A protein surface that mixes hydrophobic side chains with long, charged ones poses a double problem: a partner must cover the first kind without stranding the second away from water. The site considered here, on a restriction endonuclease from unclassified Eubacteriales, is such a surface, and the binder is an antibody Fv. All structures and outcomes are computed, with each mutation's effect inferred from a modelled interface rather than measured.

Target sequence: MDGREFERFCAMLLQKNGFTKVQLTQASGDQGVDILAEKGGVQYAIQCKCYSSDLGNTPVQEVNAGRMIYGRHVGVVMTNRYFTRGAKEAAAQTNVLLWDRDTMKDFMRNI

Starting Fv: VH: EVQLQQSGPELVKPGASVKMSCKASGYTITDKYSHWVKQKPGQGLEWIGYINLDNGNTKYNEKFKGKATLTSDKSSSTAYMELSSLTSEDSAVYYCARGFDFEYWGQGTLVTVSA VL: DIVMTQSPATLSVTPGDRVSLSCRASQSIFDFIHWYRQKSHESPRLLIKYADELESGIPSRFSGSGSGSDFTLSINSVEPEDVGVYYCQNRMQLPITFGSGTKLEIK

In silico complex, binder last:
């Protein structure tokens, strides 16, 4: 229920960090993708998760599928939390980056 | 062990300016954010702004634009704040805090504005 | 500006009590909230980052919880050294804002 506000916050962070063509997808995370963005010629499909606990491998699998549907180079799971070992292992087998709380802190340094 | 040493207390007249300092020493600090916080006697905390010692970038609370000016000397790991056109409302303790998350705090600089 | 509202203003407790201090943000700040303690005649000290992340060197009796706009700092067994004023702080957006504080007293 707080996911749409979190997605807007993440979109703003990306804009402040040099990403262009930042677009929110349709409500409810269309095809596991909440944000489309570009930086340095790389096209990103991003899923945003505002959870109360660490994220497992399911969001990684979802955004990788959504990345392919949107024809993007790289998938991303972006969260205010951390990732489990299983999530990290799943991401290592795919074109999915994991942007955890530490990454979000780095983005927040530019606002 | 990280220590932030702030400059000593200032007794100044209305209309004057004061410049205070905050120097980091001891254990190595890699985070370059220097925040400034005002606390009037018996009252809460007000964020004034920050300066990034690496690039000199500043952000100010709008309430303090024109009142406070933040500068720094990267080589000495020292941040400075100048308060201008002082009034009795500026009488307060001014803290510096280092780190993006306010991890380290100085001891405060007392500024007293008295006719 | 995001207004941070703390309650109660003053809390008088006996050593060993479990206490909870409340902080409400005027809009969602997700979990981007920090908590500080300021002892008499001292500078503030960071206790909790990002709602629930305990700062290094802070005793484990301190904990934080909440998300969105409602947050709690808990001390599971108050000690005499815990007296002071506790502040919450918005870390989601500028300007950075603090609550008005909760004074914790031993009685």

Numbering is sequential along each chain. Binder residues are marked heavy or light, and unmarked residues belong to the target.

At the start, light F30, light F32 and light M92 gather around target F9, while heavy F100 lies against M108 and R109. Salt bridges join heavy D31 to R109, heavy D101 to K105, light D31 to R81 and R101, light D52 to R81, and light E53 to R101. Each variant is made from, and compared with, the best design so far, called the reference.

## Variant 1

With heavy Y50F + light E53D + light L94F, predicted binding suffers greatly. In the reference, heavy Y50 grazes R109 and I111, light L94 grazes I111, and light E53 pairs with R101. A shorter acid might fall short of that arginine, but the variant cannot be placed reliably, and no single mutation can be blamed.

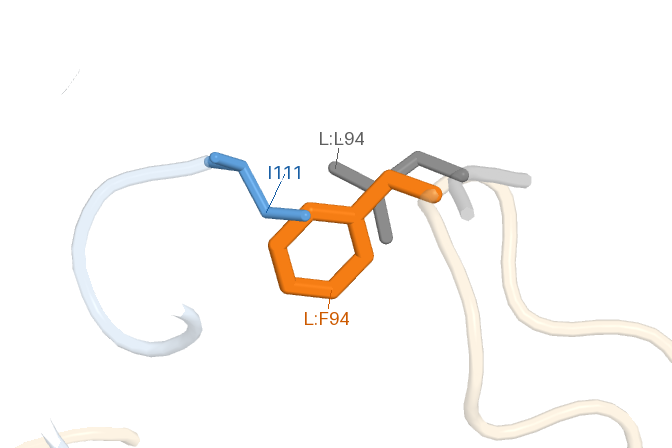
Light L94F near target I111, laid onto the reference pose, with the old side chain gray, the new one orange and the target blue. Here and below, any dashes link polar atoms that lie close in one sampled model; the text counts only contacts that most of the models share.

## Variant 2

For heavy F100I, the predicted outcome is a large loss of affinity. The phenylalanine in CDR-H3 rests on M108 and R109, whereas isoleucine leaves the complex without a dependable arrangement. A smaller, branched side chain probably cannot replace a flat ring against these long residues.

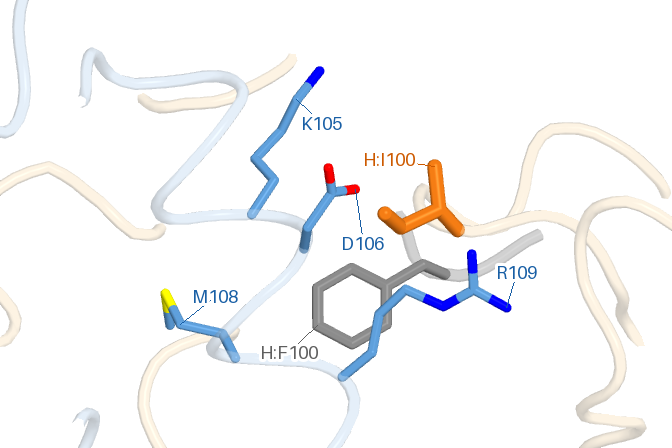
Heavy F100I beside target K105, D106, M108 and R109.

## Variant 3

Heavy F100W has a favorable computed effect on binding and enters the reference. Tryptophan keeps the contacts with M108 and R109 and extends to I111, suggesting that this patch rewards a broader ring. Elsewhere, light E53 replaces heavy D101 in pairing with K105, light K49 no longer sits close to that like charge, and light Y50 gains a backbone hydrogen bond with R101.

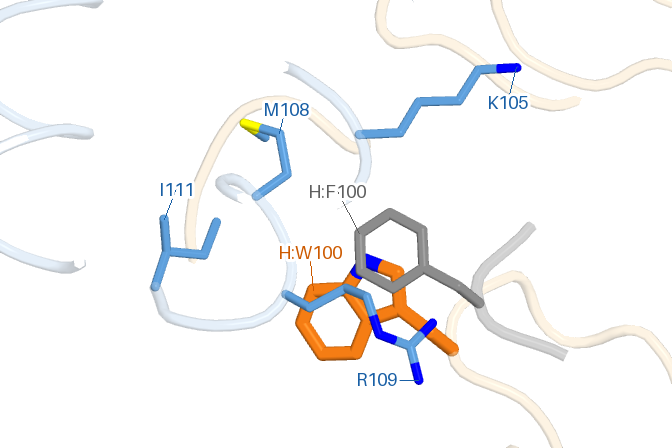
Heavy F100W beside target K105, M108, R109 and I111.

## Variant 4

With heavy N57K + light M92K, predicted binding improves, and both mutations are carried forward. Heavy position 57 in CDR-H2 goes from no steady contact to brushing N110. Light K92 in CDR-L3 lies against F9 as methionine does, presumably through its hydrocarbon stem, and light F30 settles against C50. These small differences do not clearly explain the gain.

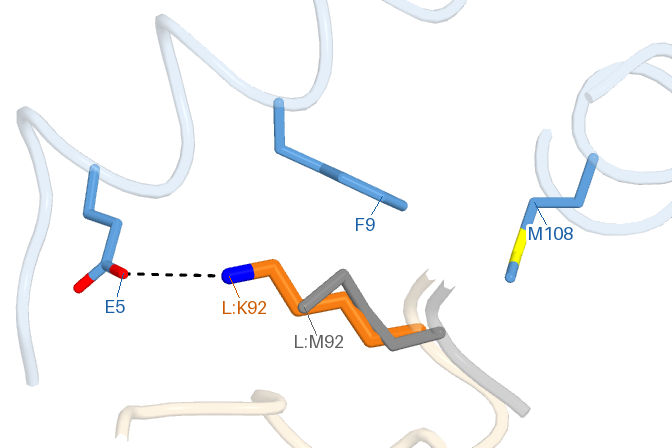
Light M92K with target E5, F9 and M108.

## Variant 5

For light F32G + light Y50S, the prediction is a steep fall in affinity. In the reference, light F32 covers F9 and M108, while light Y50 lies along K105 and hydrogen-bonds with R101. No trustworthy complex emerges for the variant. Removing both rings probably strips away too much packing surface.

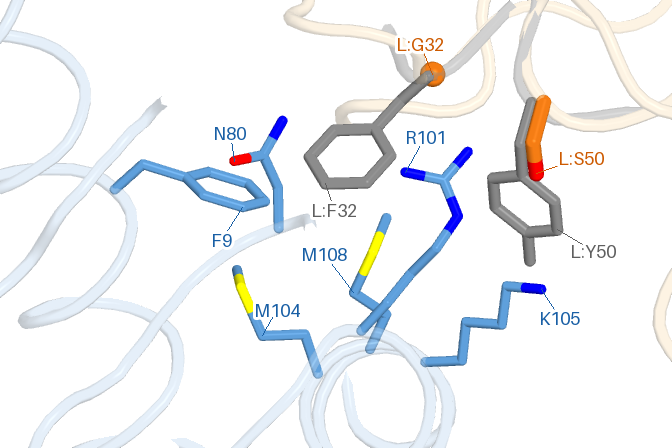
Light F32G and light Y50S on the reference pose, near target F9, R101, K105 and M108.

## Variant 6

Heavy D31N + light F32W is computed to be roughly neutral for binding and is not retained. The amide at heavy 31 gives up the salt bridge to R109. Tryptophan stays on F9 but exchanges M108 for M104 and K105, and light D31 loses its hydrogen bond to N80. Either both mutations are tolerated or their effects cancel.

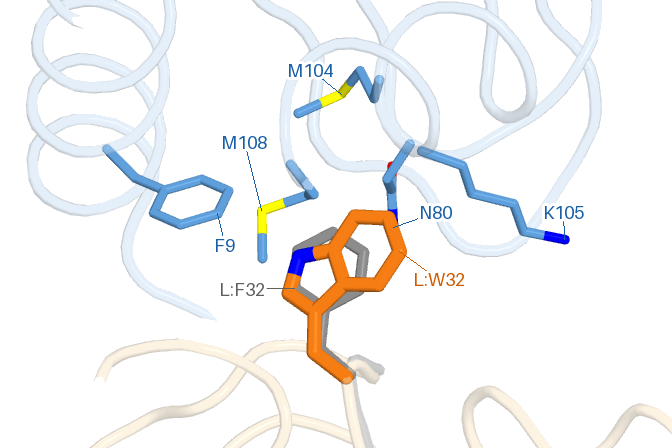
Light F32W among target F9, N80, M104, K105 and M108.

## Variant 7

In the case of heavy K57F + light D52I, modelled binding suffers badly. Neither new hydrophobic side chain finds a steady partner. The salt bridge from light D52 to R81 disappears, as do the glancing contact of heavy K57 with N110 and the hydrogen bond from light D31 to N80. Uncompensated loss of polar contacts is a plausible cause.

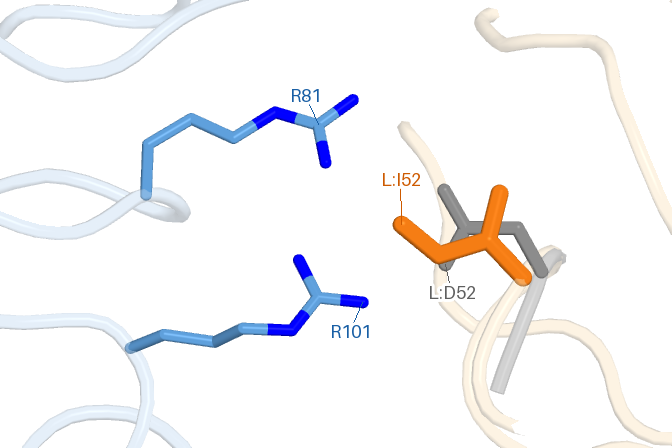
Light D52I near target R81 and R101.

## Variant 8

For light F30Y + light K92A + light L94F, a large loss of affinity is expected. Light F30 ordinarily nestles among E5, F6, F9 and C50, with light K92 on F9 and light L94 on I111. The variant's placement is uncertain. Adding a hydroxyl and trimming a side chain may both disturb the cluster around F9.

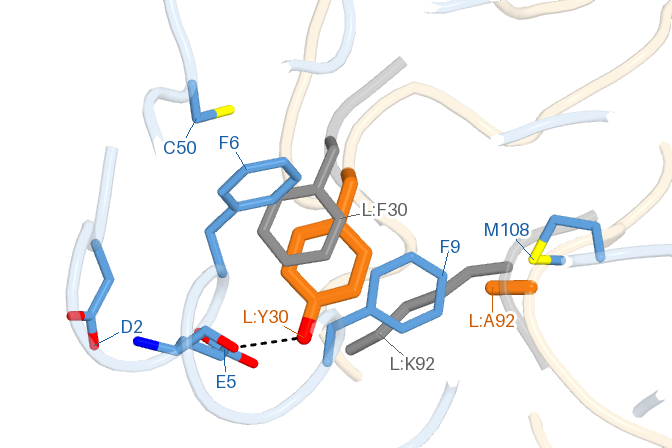
Light F30Y and light K92A with target E5, F6, F9 and C50.

## Variant 9

Heavy Y50F + light F30M is predicted to be unfavorable for binding. Methionine in CDR-L1 keeps F6 and F9 but trades E5 and C50 for M1 and N80, while light D31 loses its hydrogen bond to N80. Heavy position 50 loses its faint contacts with R109 and I111. A flexible chain may fit around F6 less well than a ring, though the heavy mutation could contribute.

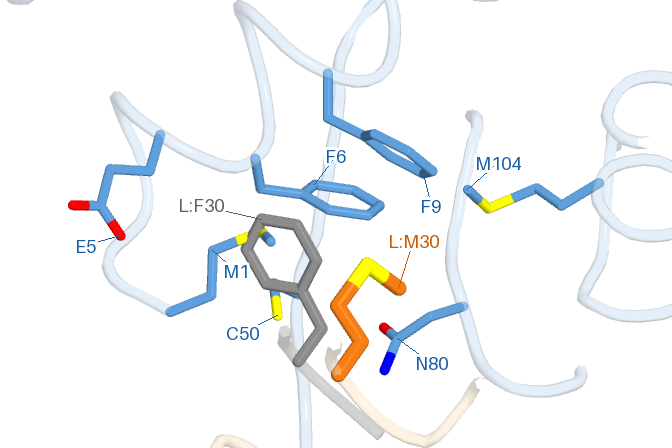
Light F30M among target M1, E5, F6, F9, C50 and N80.

## Variant 10

With light F30D + light D31E + light Y50R, predicted binding deteriorates sharply. An acid replaces the ring beside E5 and F9, the side chain serving N80, R81 and R101 lengthens, and a cation replaces the tyrosine beside R101 and K105. Charge repulsion is a reasonable inference, but there is no reliable structure to confirm it.

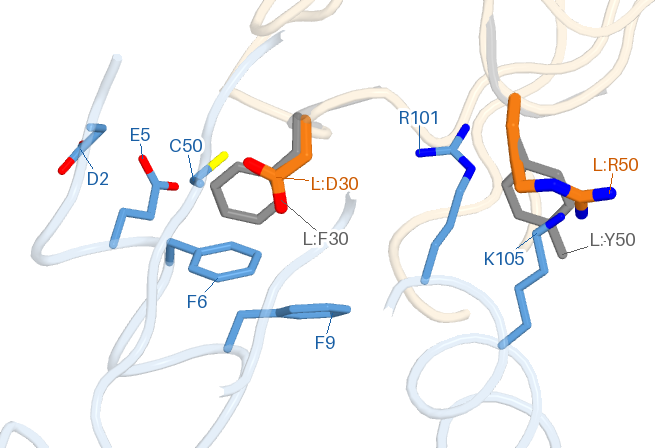
Light F30D and light Y50R on the reference pose, near target E5, F6, F9, R101 and K105.

## Variant 11

For heavy D31W + heavy W100Y + light E53Q, the computed outcome is a major loss of affinity. The mutations remove acids that pair with R109, R101 and K105, and shrink the ring spanning M108, R109 and I111. The new contacts cannot be assigned with confidence, so poorer charge pairing, poorer packing or both may be responsible.

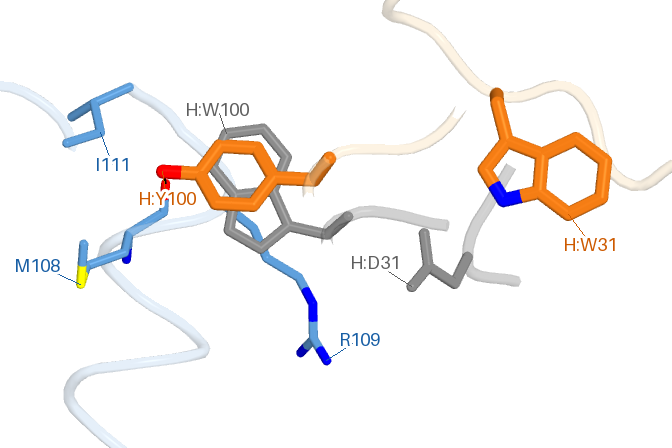
Heavy D31W and heavy W100Y with target M108, R109 and I111.

## Variant 12

Light L94F alone has an unfavorable predicted effect on binding. Phenylalanine in CDR-L3 touches I111 just as leucine does, but heavy W100 loses its hold on M108 and I111. In this setting the bulkier ring seems to disturb the tryptophan's packing, a cost that a new salt bridge from light D52 to R101 does not repay.

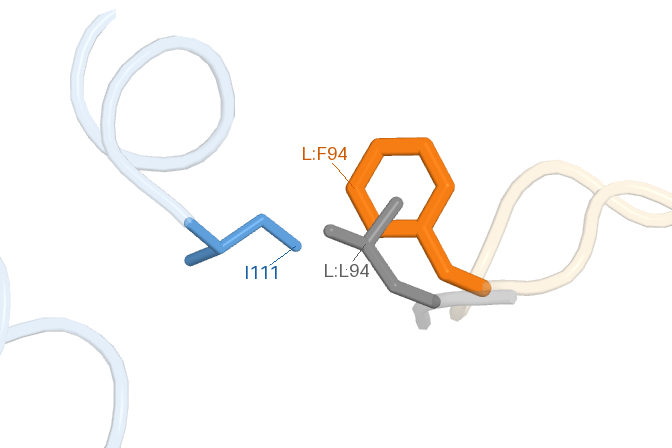
Light L94F beside target I111.

## Variant 13

In the case of heavy Y33R + light F30Y, computed binding suffers severely. Heavy Y33 in CDR-H1 lies against R109 and hydrogen-bonds to its backbone. Arginine only skims R109 and I111, and the bridge from heavy D31 to R109 breaks, consistent with repulsion between the arginines. Light Y30 keeps F6, F9 and C50 but loses E5, and may share the responsibility.

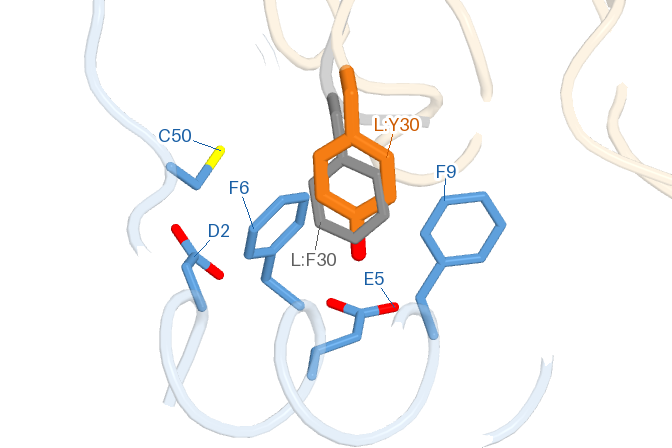
Light F30Y among target D2, E5, F6, F9 and C50.

## Variant 14

For light Y50R, the predicted outcome is a large drop in affinity. The CDR-L2 tyrosine's contact with K105 and backbone hydrogen bond with R101 give way to an arginine pressed against R101, which also loses its salt bridge to light D31. This single mutation argues that a positive charge is poorly suited to this basic patch.

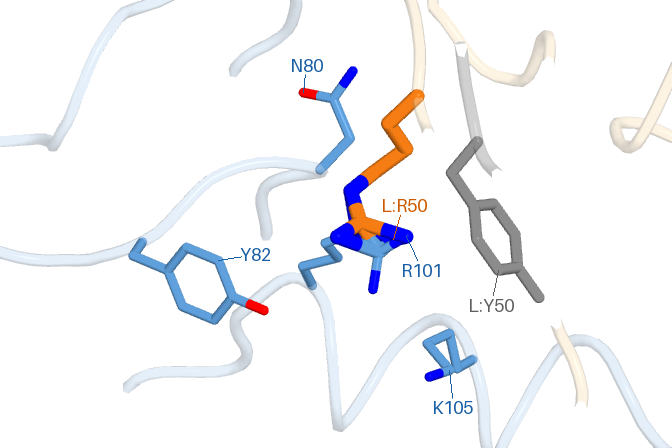
Light Y50R near target N80, Y82, R101 and K105.

## Variant 15

Light F32L is essentially neutral for modelled binding, and the reference stands. Leucine covers F9 and M108 as phenylalanine does. Hydrophobic bulk therefore appears to matter more than aromaticity here, which also fits the variants containing tryptophan and glycine.

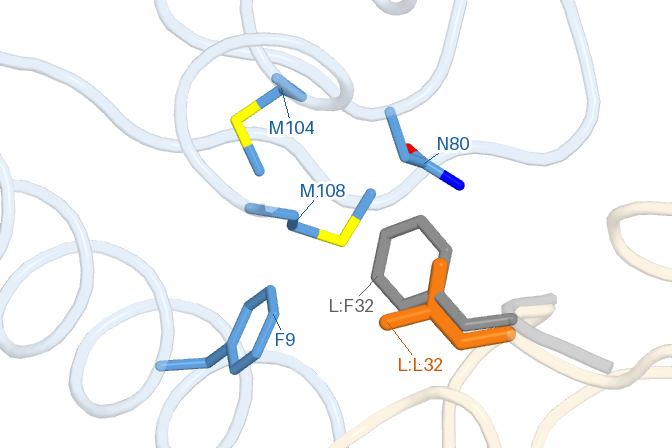
Light F32L with target F9, N80, M104 and M108.

## Variant 16

With heavy K59R, predicted binding is about unchanged, and lysine stays. Arginine in CDR-H2 adds a hydrogen bond to the backbone of I111 but, like lysine, sits near the positive charge of K16. The extra bond may simply be worth little in competition with water.

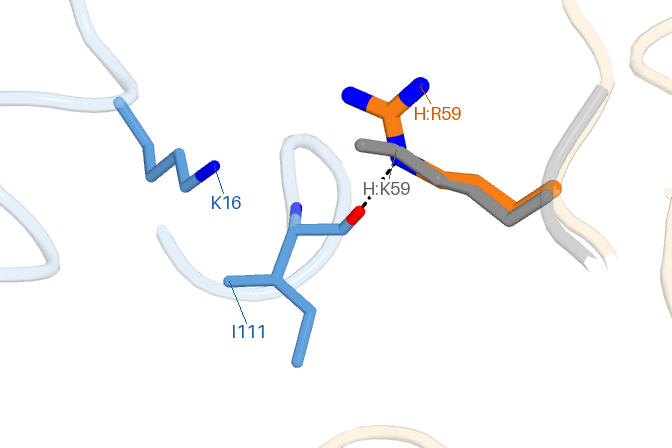
Heavy K59R near target K16 and I111.

## Variant 17

For heavy Y33E + light D52Q + light L94F, the predicted outcome is a gain of affinity, and all three enter the reference. Heavy E33 still lies against R109 but replaces the tyrosine's backbone hydrogen bond with a salt bridge. Light Q52 exchanges the bridge to R81 for a hydrogen bond to the backbone of S52, and light F94 remains on I111.

Nearby, heavy D31 gains a bridge to K105, heavy K57 bonds to the backbone of R109, and heavy K59 leaves K16 for the backbone of I111. Heavy W100 loses I111, and light F30 loses C50. Charge pairing at R109 is an attractive explanation, but it is not isolated. Since light L94F is unfavorable alone, its companions may either outweigh or accommodate it.

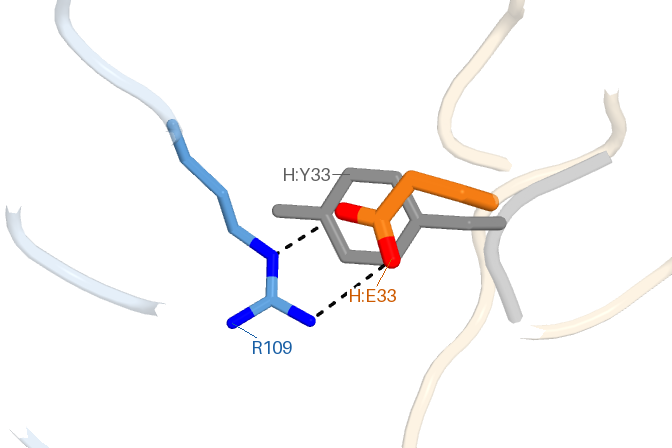
Heavy Y33E beside target R109, with the earlier binder laid onto the new pose.

## What the site favors

Variant 17 is the best design overall, with predicted binding far better than at the start. It carries heavy Y33E + N57K + F100W and light D52Q + M92K + L94F.

Final Fv: VH: EVQLQQSGPELVKPGASVKMSCKASGYTITDKESHWVKQKPGQGLEWIGYINLDNGKTKYNEKFKGKATLTSDKSSSTAYMELSSLTSEDSAVYYCARGWDFEYWGQGTLVTVSA VL: DIVMTQSPATLSVTPGDRVSLSCRASQSIFDFIHWYRQKSHESPRLLIKYAQELESGIPSRFSGSGSGSDFTLSINSVEPEDVGVYYCQNRKQFPITFGSGTKLEIK

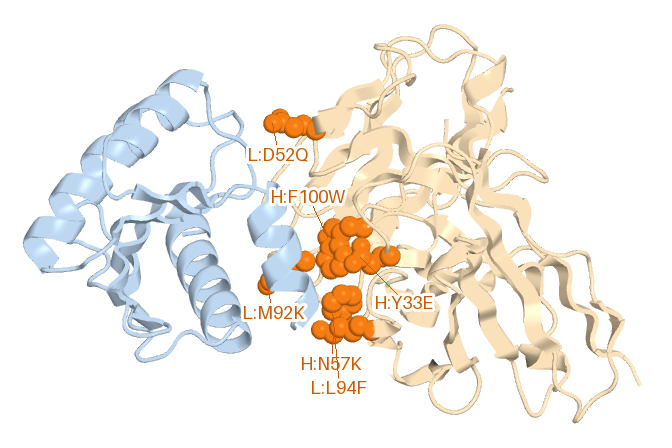
The final complex, with the target pale blue, the binder pale orange and side chains that differ from the start as orange spheres.

The predictions favor hydrophobic cover for two patches. Against M108 and R109, heavy 100 does best with a broad aromatic ring: tryptophan surpasses phenylalanine, and isoleucine falls far behind. Around F6 and F9, phenylalanine is the preferred residue at light 30, although its replacements appear only alongside other mutations. Light 32 accepts leucine as readily as phenylalanine, and light 92 reaches F9 with either methionine or lysine.

Around these patches, the predictions favor acids facing the target's basic residues: heavy 31, 33 and 101 toward K105 and R109, and light 31 and 53 toward R81 and R101. Tyrosine suits light 50, while light 52 and heavy 57 fare best with polar side chains able to form hydrogen bonds.

They disfavor arginine at light 50 and probably at heavy 33, the joint removal of the rings at light 32 and 50, and hydrophobic replacements that find no partner. Positive charge is a local liability, since the lysines at heavy 57 and 59 both find backbone partners. Extra bulk at light 94 calls for caution, because it is unfavorable alone and appears in an improved design only together with other mutations.